Reading a minibinder interface on HoxF

A phenylalanine stands out from one helix of HoxF, a subunit of a bacterial NAD-reducing hydrogenase, and side chains from two helices of an 88-residue minibinder gather around it. All structures and outcomes here are computed, not measured.

Target sequence: MDEDDCMVNIAKFYLDFTQDESCGKCTPCRIGTKRMYEILDKITIGEGTMEDITKLRNLGKMIKDSALCGLGQTAPNPVLSTLEYFYDEYLAHIQDKRCPAGACKALAKYKIDADKCIGCTACARVCPVNCIEGKPKQKHVIDAEKCIACGACYTACKFDAVIRP

Starting binder: SEKRKEVIAEIIAFMLVMAFGFTLEELEEYAENFGREDIEKLINRAKSPRVKKILERLLKSDEEFLEAFIKNFRKVLKIQYEFILHHQ

Modelled complex:
């Protein structure tokens, strides 16, 4: 766990974990948490809306009111905590289509600072999808639409010209 | 940040209580007495590689995070214990 963790993605991971590892005996809470997971997934790929925040809060309340076990009544609490304390991270995913921590791959965008790039071609050579264009001794440019956000270019650049999201 | 650590500790506590399916006797004992030394016992008991990995990372975390986890873990256990007692 470090400072670069995306709290929206962690809430999604939490719900995925509960689907796989719980006892599964509380059907209403299982269905409700699966729906919450689907909403969080939508947010992490840039398709979220402000209505989705309201849906998450309402689902959390409904699960707490209808669950048949103590864990089911409290299962939404970690997700609701992320909404309360990290609301700005939710807004970044929804309004800006951006993951501040860079963890949500669908939203991660790498860029090259033309002022620092000298054209050594290291980034283009390591790109697994060949999304970086440039000739030797000329500035290089990342095609954001093809980029898979693997980070190899950032690691390879000796001139700190690659900007992480 | 301090808040980020606290929320992550809460998340991990919920995950682990859900993963182990504690008996009523275990809920009662651990709600009051669960401590650092019990984490190794949970590692030996875990059947899921995913759960073992989480617990192993937890043991390597700093003292402040580990204390936050223990506090949250006891709280979640107490909630479940009281629920079972009142919903027989």
């Amino acid at each position: 766990m470090d400072e670069d963790d995306c709290m929206v993605n962690i809430a999604k991971f939490y719900l995925d974990f509960t689907q796989d590892e719980s006892c599964g005996k509380c059907t209403p809470c299982r269905i409700g948490t699966k729906r919450m997971y689907e909403i969080l997934d939508k947010i992490t790929i840039g398709e979220g809306t402000m209505e989705d925040i309201t849906k998450l809060r309402n689902l959390g309340k409904m699960i707490k009111d209808s669950a048949l076990c103590g864990l089911g009544q409290t299962a939404p609490n970690p997700v609701l905590s992320t909404l309360e304390y990290f609301y700005d991270e939710y807004l970044a995913h929804i309004q800006d289509k951006r993951c501040p921590a860079g963890a949500c791959k669908a939203l991660a965008k790498y860029k090259i600072d033309a002022d620092k790039c000298i054209g050594c071609t290291a980034c283009a050579r390591v790109c697994p999808v060949n999304c970086i264009e440039g000739k030797p001794k000329q500035k290089h440019v990342i095609d954001a639409e093809k980029c898979i956000a693997c980070g190899a270019c950032y690691t390879a650049c000796k001139f700190d010209a690659v900007i992480r999201p | 940040s301090e808040k980020r650590k606290e929320v992550i500790a809460e998340i991990i506590a919920f995950m682990l209580v859900m993963a182990f399916g504690f008996t009523l006797e275990e809920l009662e004992e651990y709600a009051e007495n669960f401590g650092r030394e019990d984490i190794e016992k949970l590692i030996n008991r875990a059947k899921s590689p995913r759960v073992k990995k989480i617990l192993e990372r937890l043991l390597k975390s700093d003292e402040e995070f580990l204390e936050a986890f223990i506090k949250n873990f006891r709280k979640v256990l107490k909630i479940q214990y009281e629920f079972i007692l009142h919903h027989q």

That phenylalanine is target Phe17, met by binder helices 1 and 4. Helix 1 also crosses target Tyr14 and Phe86, while helix 5 lies near target Gly70. Each variant makes substitutions in the binder and is compared with the parent sequence, the best design up to that point.

What does Lys3→Glu/Ile11→Ser do in helix 1? The variant comes out behind in the prediction. Lys3 rests against target Tyr85 and Phe86, whereas Glu only grazes Phe86. Ile11 covers target Ile10 and Tyr14, whereas little Ser just brushes Tyr14 and Pro78. Both substitutions give up nonpolar contact, so either could be responsible.

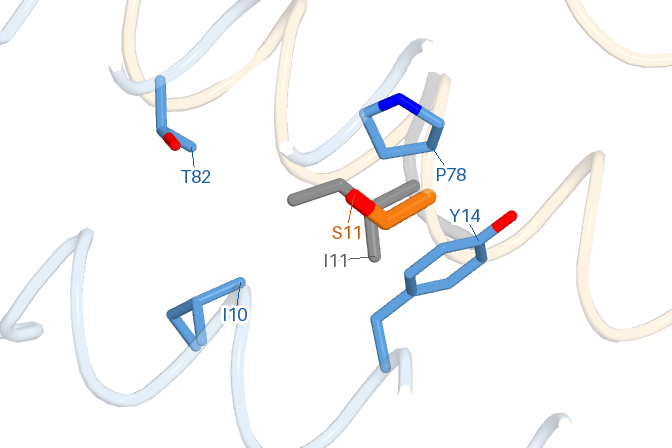
Ile11→Ser near target Ile10, Tyr14, Pro78 and Thr82, with the old side chain gray, the new one orange and target residues blue. Only one of the repeated predictions is pictured each time, with dashes for its possible hydrogen bonds; the text counts only contacts that most of the models share.

How does Ile11→Thr/Met18→Ser/Gln80→Glu fare? The prediction is about level, and the parent sequence stays. Thr11 keeps target Tyr14 and trades Ile10 for Pro78. Ser18 gives up methionine's contacts with target Thr18 and Ala75, while its backbone hydrogen-bonds to that of Cys23. In helix 5, Glu80 replaces packing against target Leu71 with contact at Gly70 and hydrogen bonds to the backbone of both. Gains and losses may cancel.

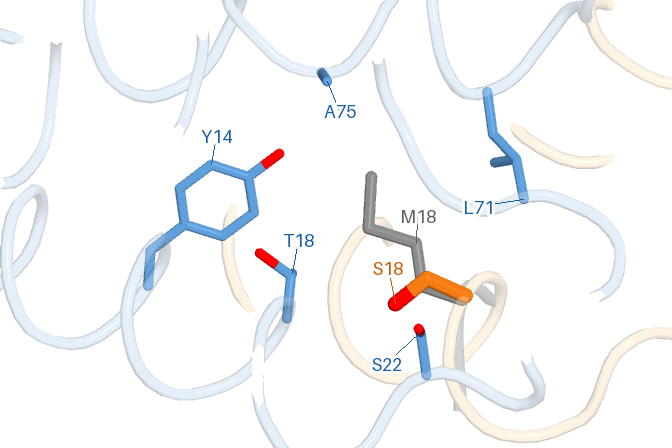
Met18→Ser beside target Tyr14, Thr18, Ser22, Leu71 and Ala75.

What follows from Val7→Tyr/Val17→Phe/Phe83→Thr? This variant falls behind in the prediction. Tyr7 reaches target Ser81 and Tyr85 and keeps Phe86, but leaves Met7. Binder Phe17 meets only target Leu71, as valine does. Thr83 loses the phenyl ring's whole footprint on target Leu68, Cys69, Gly70 and Gln73, a plausible cost, although binder Glu10 also loses its hydrogen bond to target Ser81.

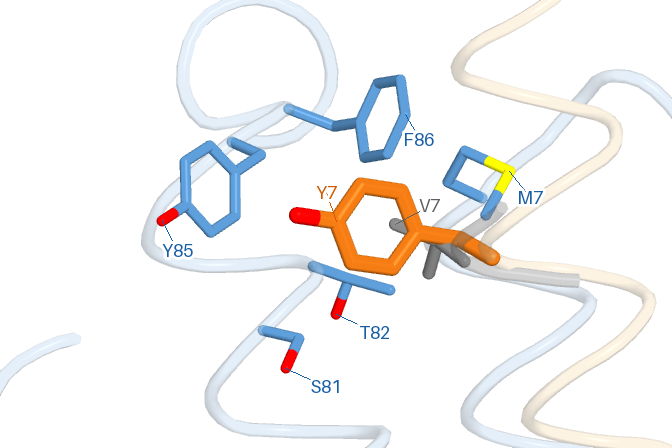
Val7→Tyr among target Met7, Ser81, Thr82, Tyr85 and Phe86.

And Val17→Ala/Met18→Ala/Val51→Thr? It comes out ahead in the prediction and becomes the parent sequence. Ala17 lets go of target Leu71, and Ala18 only skims the surface around target Thr18. In helix 4, Thr51 exchanges valine's contact with target Phe17 for a hydrogen bond to Glu21, which its hydroxyl makes possible. Binder Gln80 also shifts from target Leu71 to Gly70 and hydrogen-bonds to Thr74. Less bulk may let the helices settle differently, but no single substitution can take the credit.

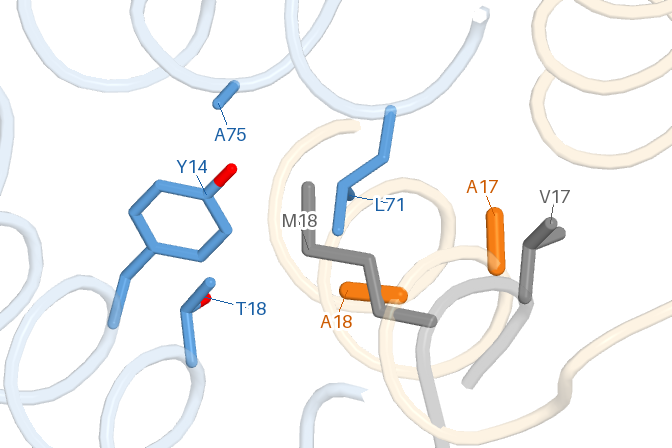
Met18→Ala and Val17→Ala facing target Tyr14, Thr18, Leu71 and Ala75.

Does Lys3→Arg make a difference? The prediction hardly moves, so Lys3 stays. Both long, positively charged side chains lie against target Tyr85, and the guanidinium group finds no new partner.

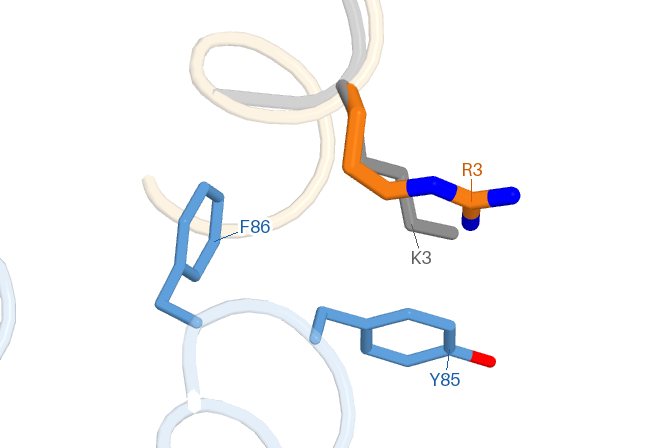
Lys3→Arg next to target Tyr85 and Phe86.

Where does Arg57→Tyr/Gln80→Asp/Phe83→Ile land? It lands behind the parent sequence in the prediction. Tyr57 loses only arginine's faint contact with target Met1. Asp80, shorter than glutamine, loses the hydrogen bond to target Thr74 and scarcely reaches Gly70. Ile83 keeps target Gly70 and Gln73 but leaves the loop from Ala67 to Cys69. The weakened contacts of helix 5 are the likely explanation.

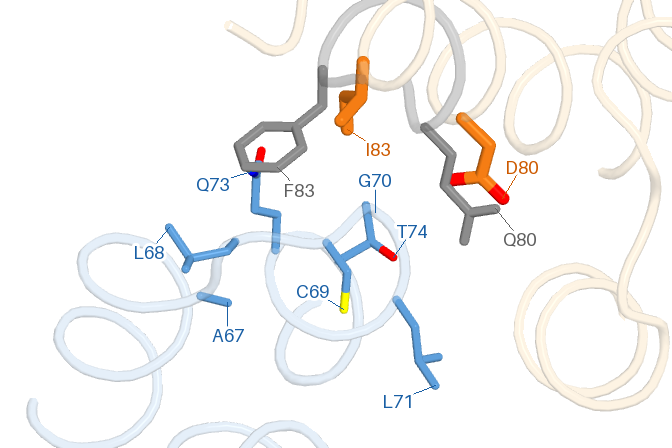
Phe83→Ile and Gln80→Asp along target Ala67 to Leu71, Gln73 and Thr74.

What happens with Gln80→Leu alone? In the prediction, leucine comes out behind. It touches target Gly70 and Leu71 but cannot replace glutamine's hydrogen bond to Thr74. Binder Ile79 also slips off target Thr74, and binder Phe83 off Ala67. Taken with the Glu and Asp variants, this suggests that position 80 suits a polar side chain long enough to hydrogen-bond to the target.

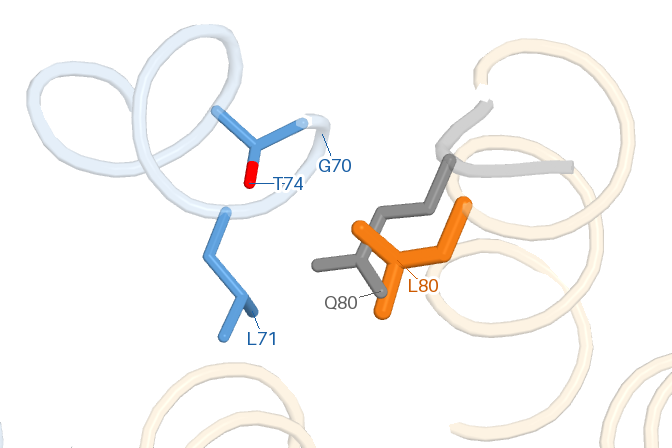
Gln80→Leu by target Gly70, Leu71 and Thr74.

How about Ser1→His/Phe65→Ser? The pair trails in the prediction. The backbone hydrogen bond from binder Ser1 to target Glu3 disappears, as does the contact of Phe65, in helix 5, with target Met1. Binder Met15 picks up Met1, but binder Phe83 loses target Gly70. Removing a large aromatic ring might also loosen the binder's own core.

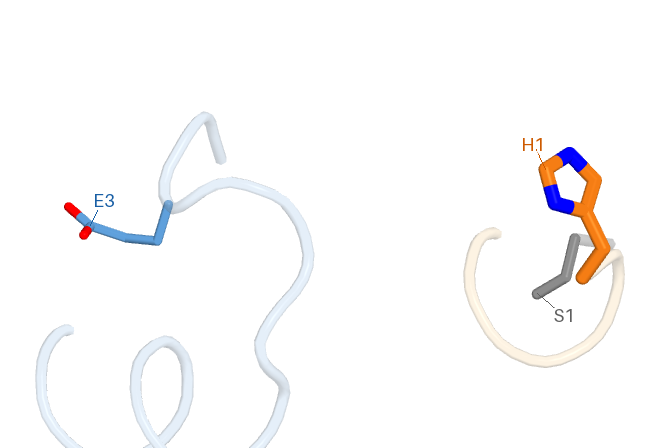
Ser1→His near target Glu3.

What is the effect of Phe14→His, in helix 1? Histidine comes out ahead in the prediction and is carried forward. Its ring keeps all of phenylalanine's neighbours, target Tyr14, Thr74, Asn77 and Pro78, and adds a hydrogen bond to the Thr74 backbone. Although binder Ile8 and Ile11 lose some packing, this substitution alone accounts for the gain. A flat ring with a hydrogen-bond donor appears to suit this partly polar pocket.

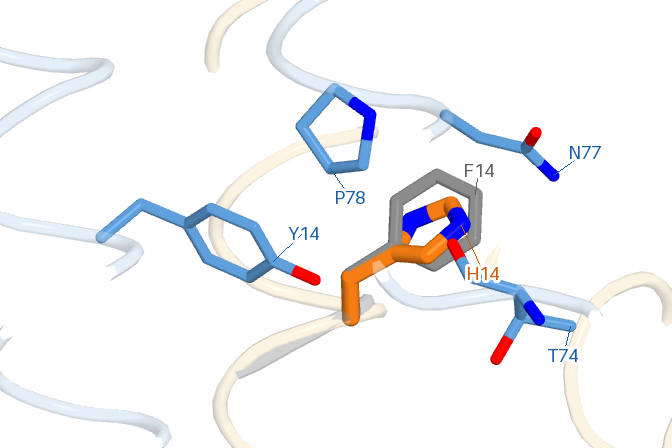
Phe14→His among target Tyr14, Thr74, Asn77 and Pro78.

How does Val7→Met/Ser48→Glu compare? The prediction is roughly a tie, and neither substitution is kept. Binder Met7 retains valine's contacts with target Met7, Tyr85 and Phe86 and adds Ser81 and Thr82. In the binder loop, Glu48 replaces serine's hydrogen bond to target Glu21 with a close approach of like charges, and binder His14 loses its hydrogen bond too. Extra packing may offset these polar losses.

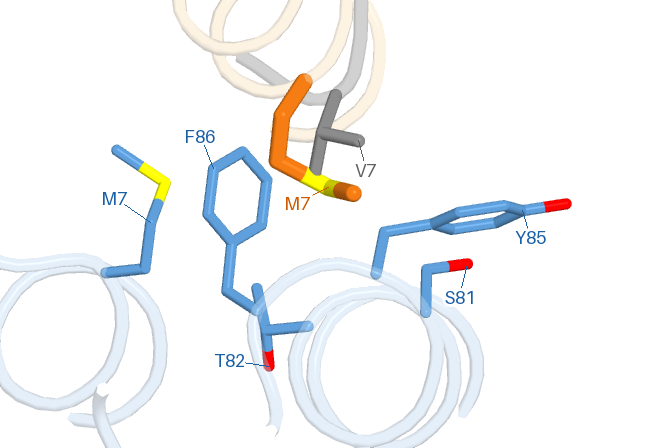
Val7→Met against target Met7, Ser81, Thr82, Tyr85 and Phe86.

What comes of Val7→Tyr/Arg50→His/Leu58→Ile? The prediction puts it far behind. Arg50, in helix 4, forms salt bridges with target Asp16 and Asp20 and lies against Phe17. Shorter, mostly uncharged histidine loses both bridges and only grazes Phe17 and Glu21. Binder Ala19 and Thr51 also lose their holds on target Phe17 and Glu21, respectively. Tyr7 gains a hydrogen bond to the target Pro78 backbone, and position 58 has no lasting contact either way. Losing arginine is the likeliest cause, though Tyr7 now appears in two variants that fall behind.

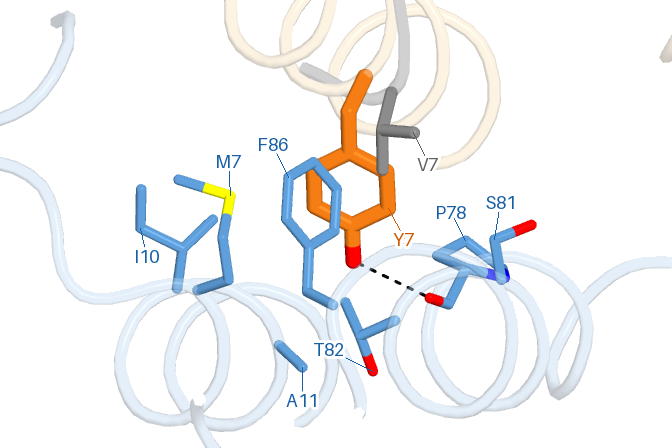
Val7→Tyr surrounded by target Met7, Ile10, Ala11, Pro78, Ser81, Thr82 and Phe86.

Does Ile79→Met, in helix 5, change anything? The two come out about even in the prediction, and Ile79 remains. Either nonpolar side chain leans on target Thr74, and methionine's extra reach finds no further partner.

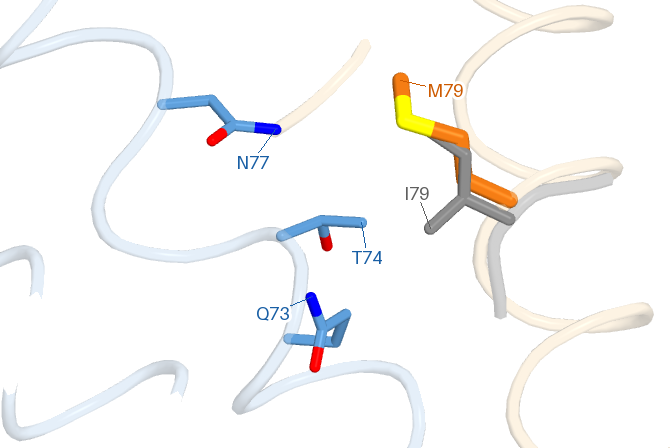
Ile79→Met beside target Gln73, Thr74 and Asn77.

What does Lys5→Glu/Ile11→Thr bring? This variant moves ahead in the prediction and becomes the parent sequence. Thr11 again keeps target Tyr14 and exchanges Ile10 for Pro78, while binder Ile8 regains Ile10 and binder Lys3 regains Phe86. Threonine's methyl group may preserve packing that serine cannot. Neither residue at position 5 holds the target, so contacts do not explain any effect there, although a negative charge might suit the start of the helix and face the acidic target from a distance. The credit cannot be divided, especially as the earlier Thr11 variant only draws level.

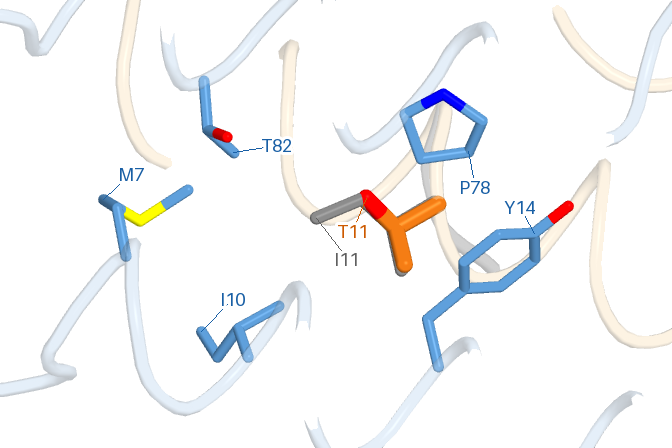
Ile11→Thr near target Met7, Ile10, Tyr14, Pro78 and Thr82.

How does Glu10→His/Ser48→Phe/Ile54→Leu turn out? It comes out behind in the prediction. His10 touches target Asn77 but drops glutamate's hydrogen bond to Ser81. Phe48 rests against target Glu21 without the hydrogen bond serine offers. Leu54 meets target Phe17 just as isoleucine does, so the lost polar interactions are the more likely cost.

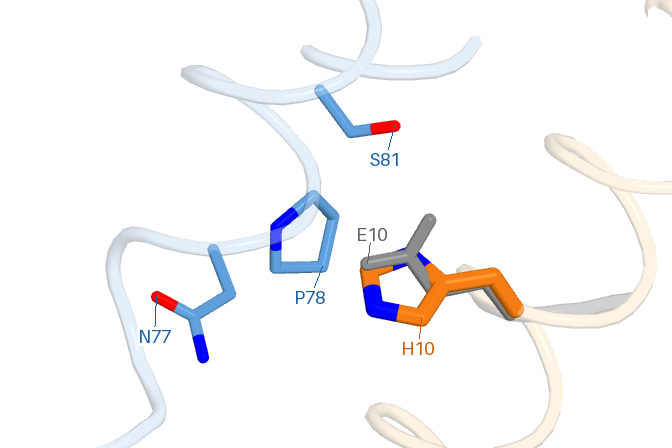
Glu10→His by target Asn77, Pro78 and Ser81.

And what of Ile39→Val, in helix 3? The prediction is essentially unchanged, so Ile39 stays. Neither side chain has a stable contact with the target, and a new salt bridge from binder Arg4 to target Glu3 brings no clear benefit.

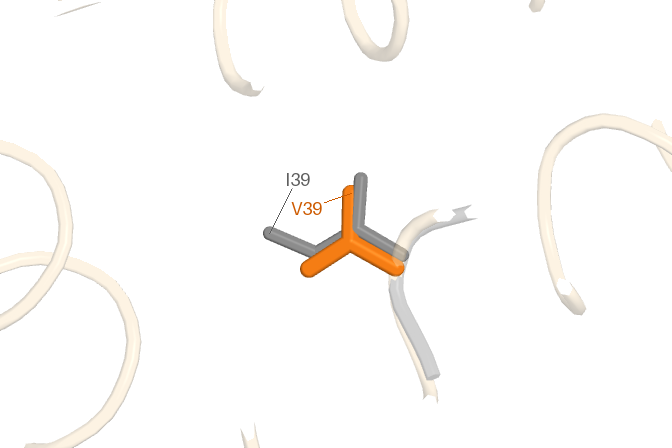
Ile39→Val, with no target residue close enough to draw.

The best design overall carries Lys5→Glu/Ile11→Thr/Phe14→His/Val17→Ala/Met18→Ala/Val51→Thr. It comes out far ahead of the start in the prediction, with a confidently modelled interface.

Final binder: SEKREEVIAETIAHMLAAAFGFTLEELEEYAENFGREDIEKLINRAKSPRTKKILERLLKSDEEFLEAFIKNFRKVLKIQYEFILHHQ

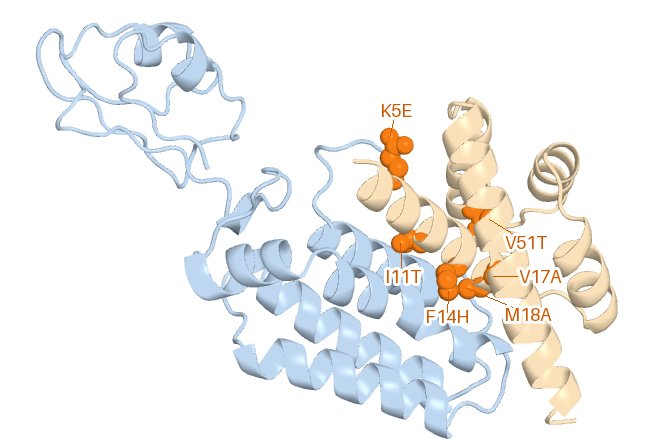
The final complex, with the target pale blue, the binder pale orange and side chains that differ from the start as orange spheres.

For this target, the predictions favor nonpolar packing joined to well-placed hydrogen bonds. The clearest single-substitution evidence supports histidine at binder position 14 and glutamine over leucine at 80, both bonding to target Thr74. Combined variants point to Arg50 opposite target Asp16 and Asp20, small hydroxyl side chains at 48 and 51 for target Glu21, Glu10 for target Ser81, and a broad ring at 83 over target Leu68 to Gln73. They also support threonine at 11 and alanine at 17 and 18. Binder Met15, Ala19 and Ile54 cover target Phe17, while Lys3, Arg4 and Val7 meet target Phe86, though several of these are never varied.

The predictions discourage shortening the side chains at binder positions 50, 80 and 83, or trading hydrogen bonds for nonpolar contact at 48 and 80. Tyrosine at 7, glutamate at 3 and serine at 11 or 65 occur only in combinations that fall behind, so they too are best avoided, though none is tested alone.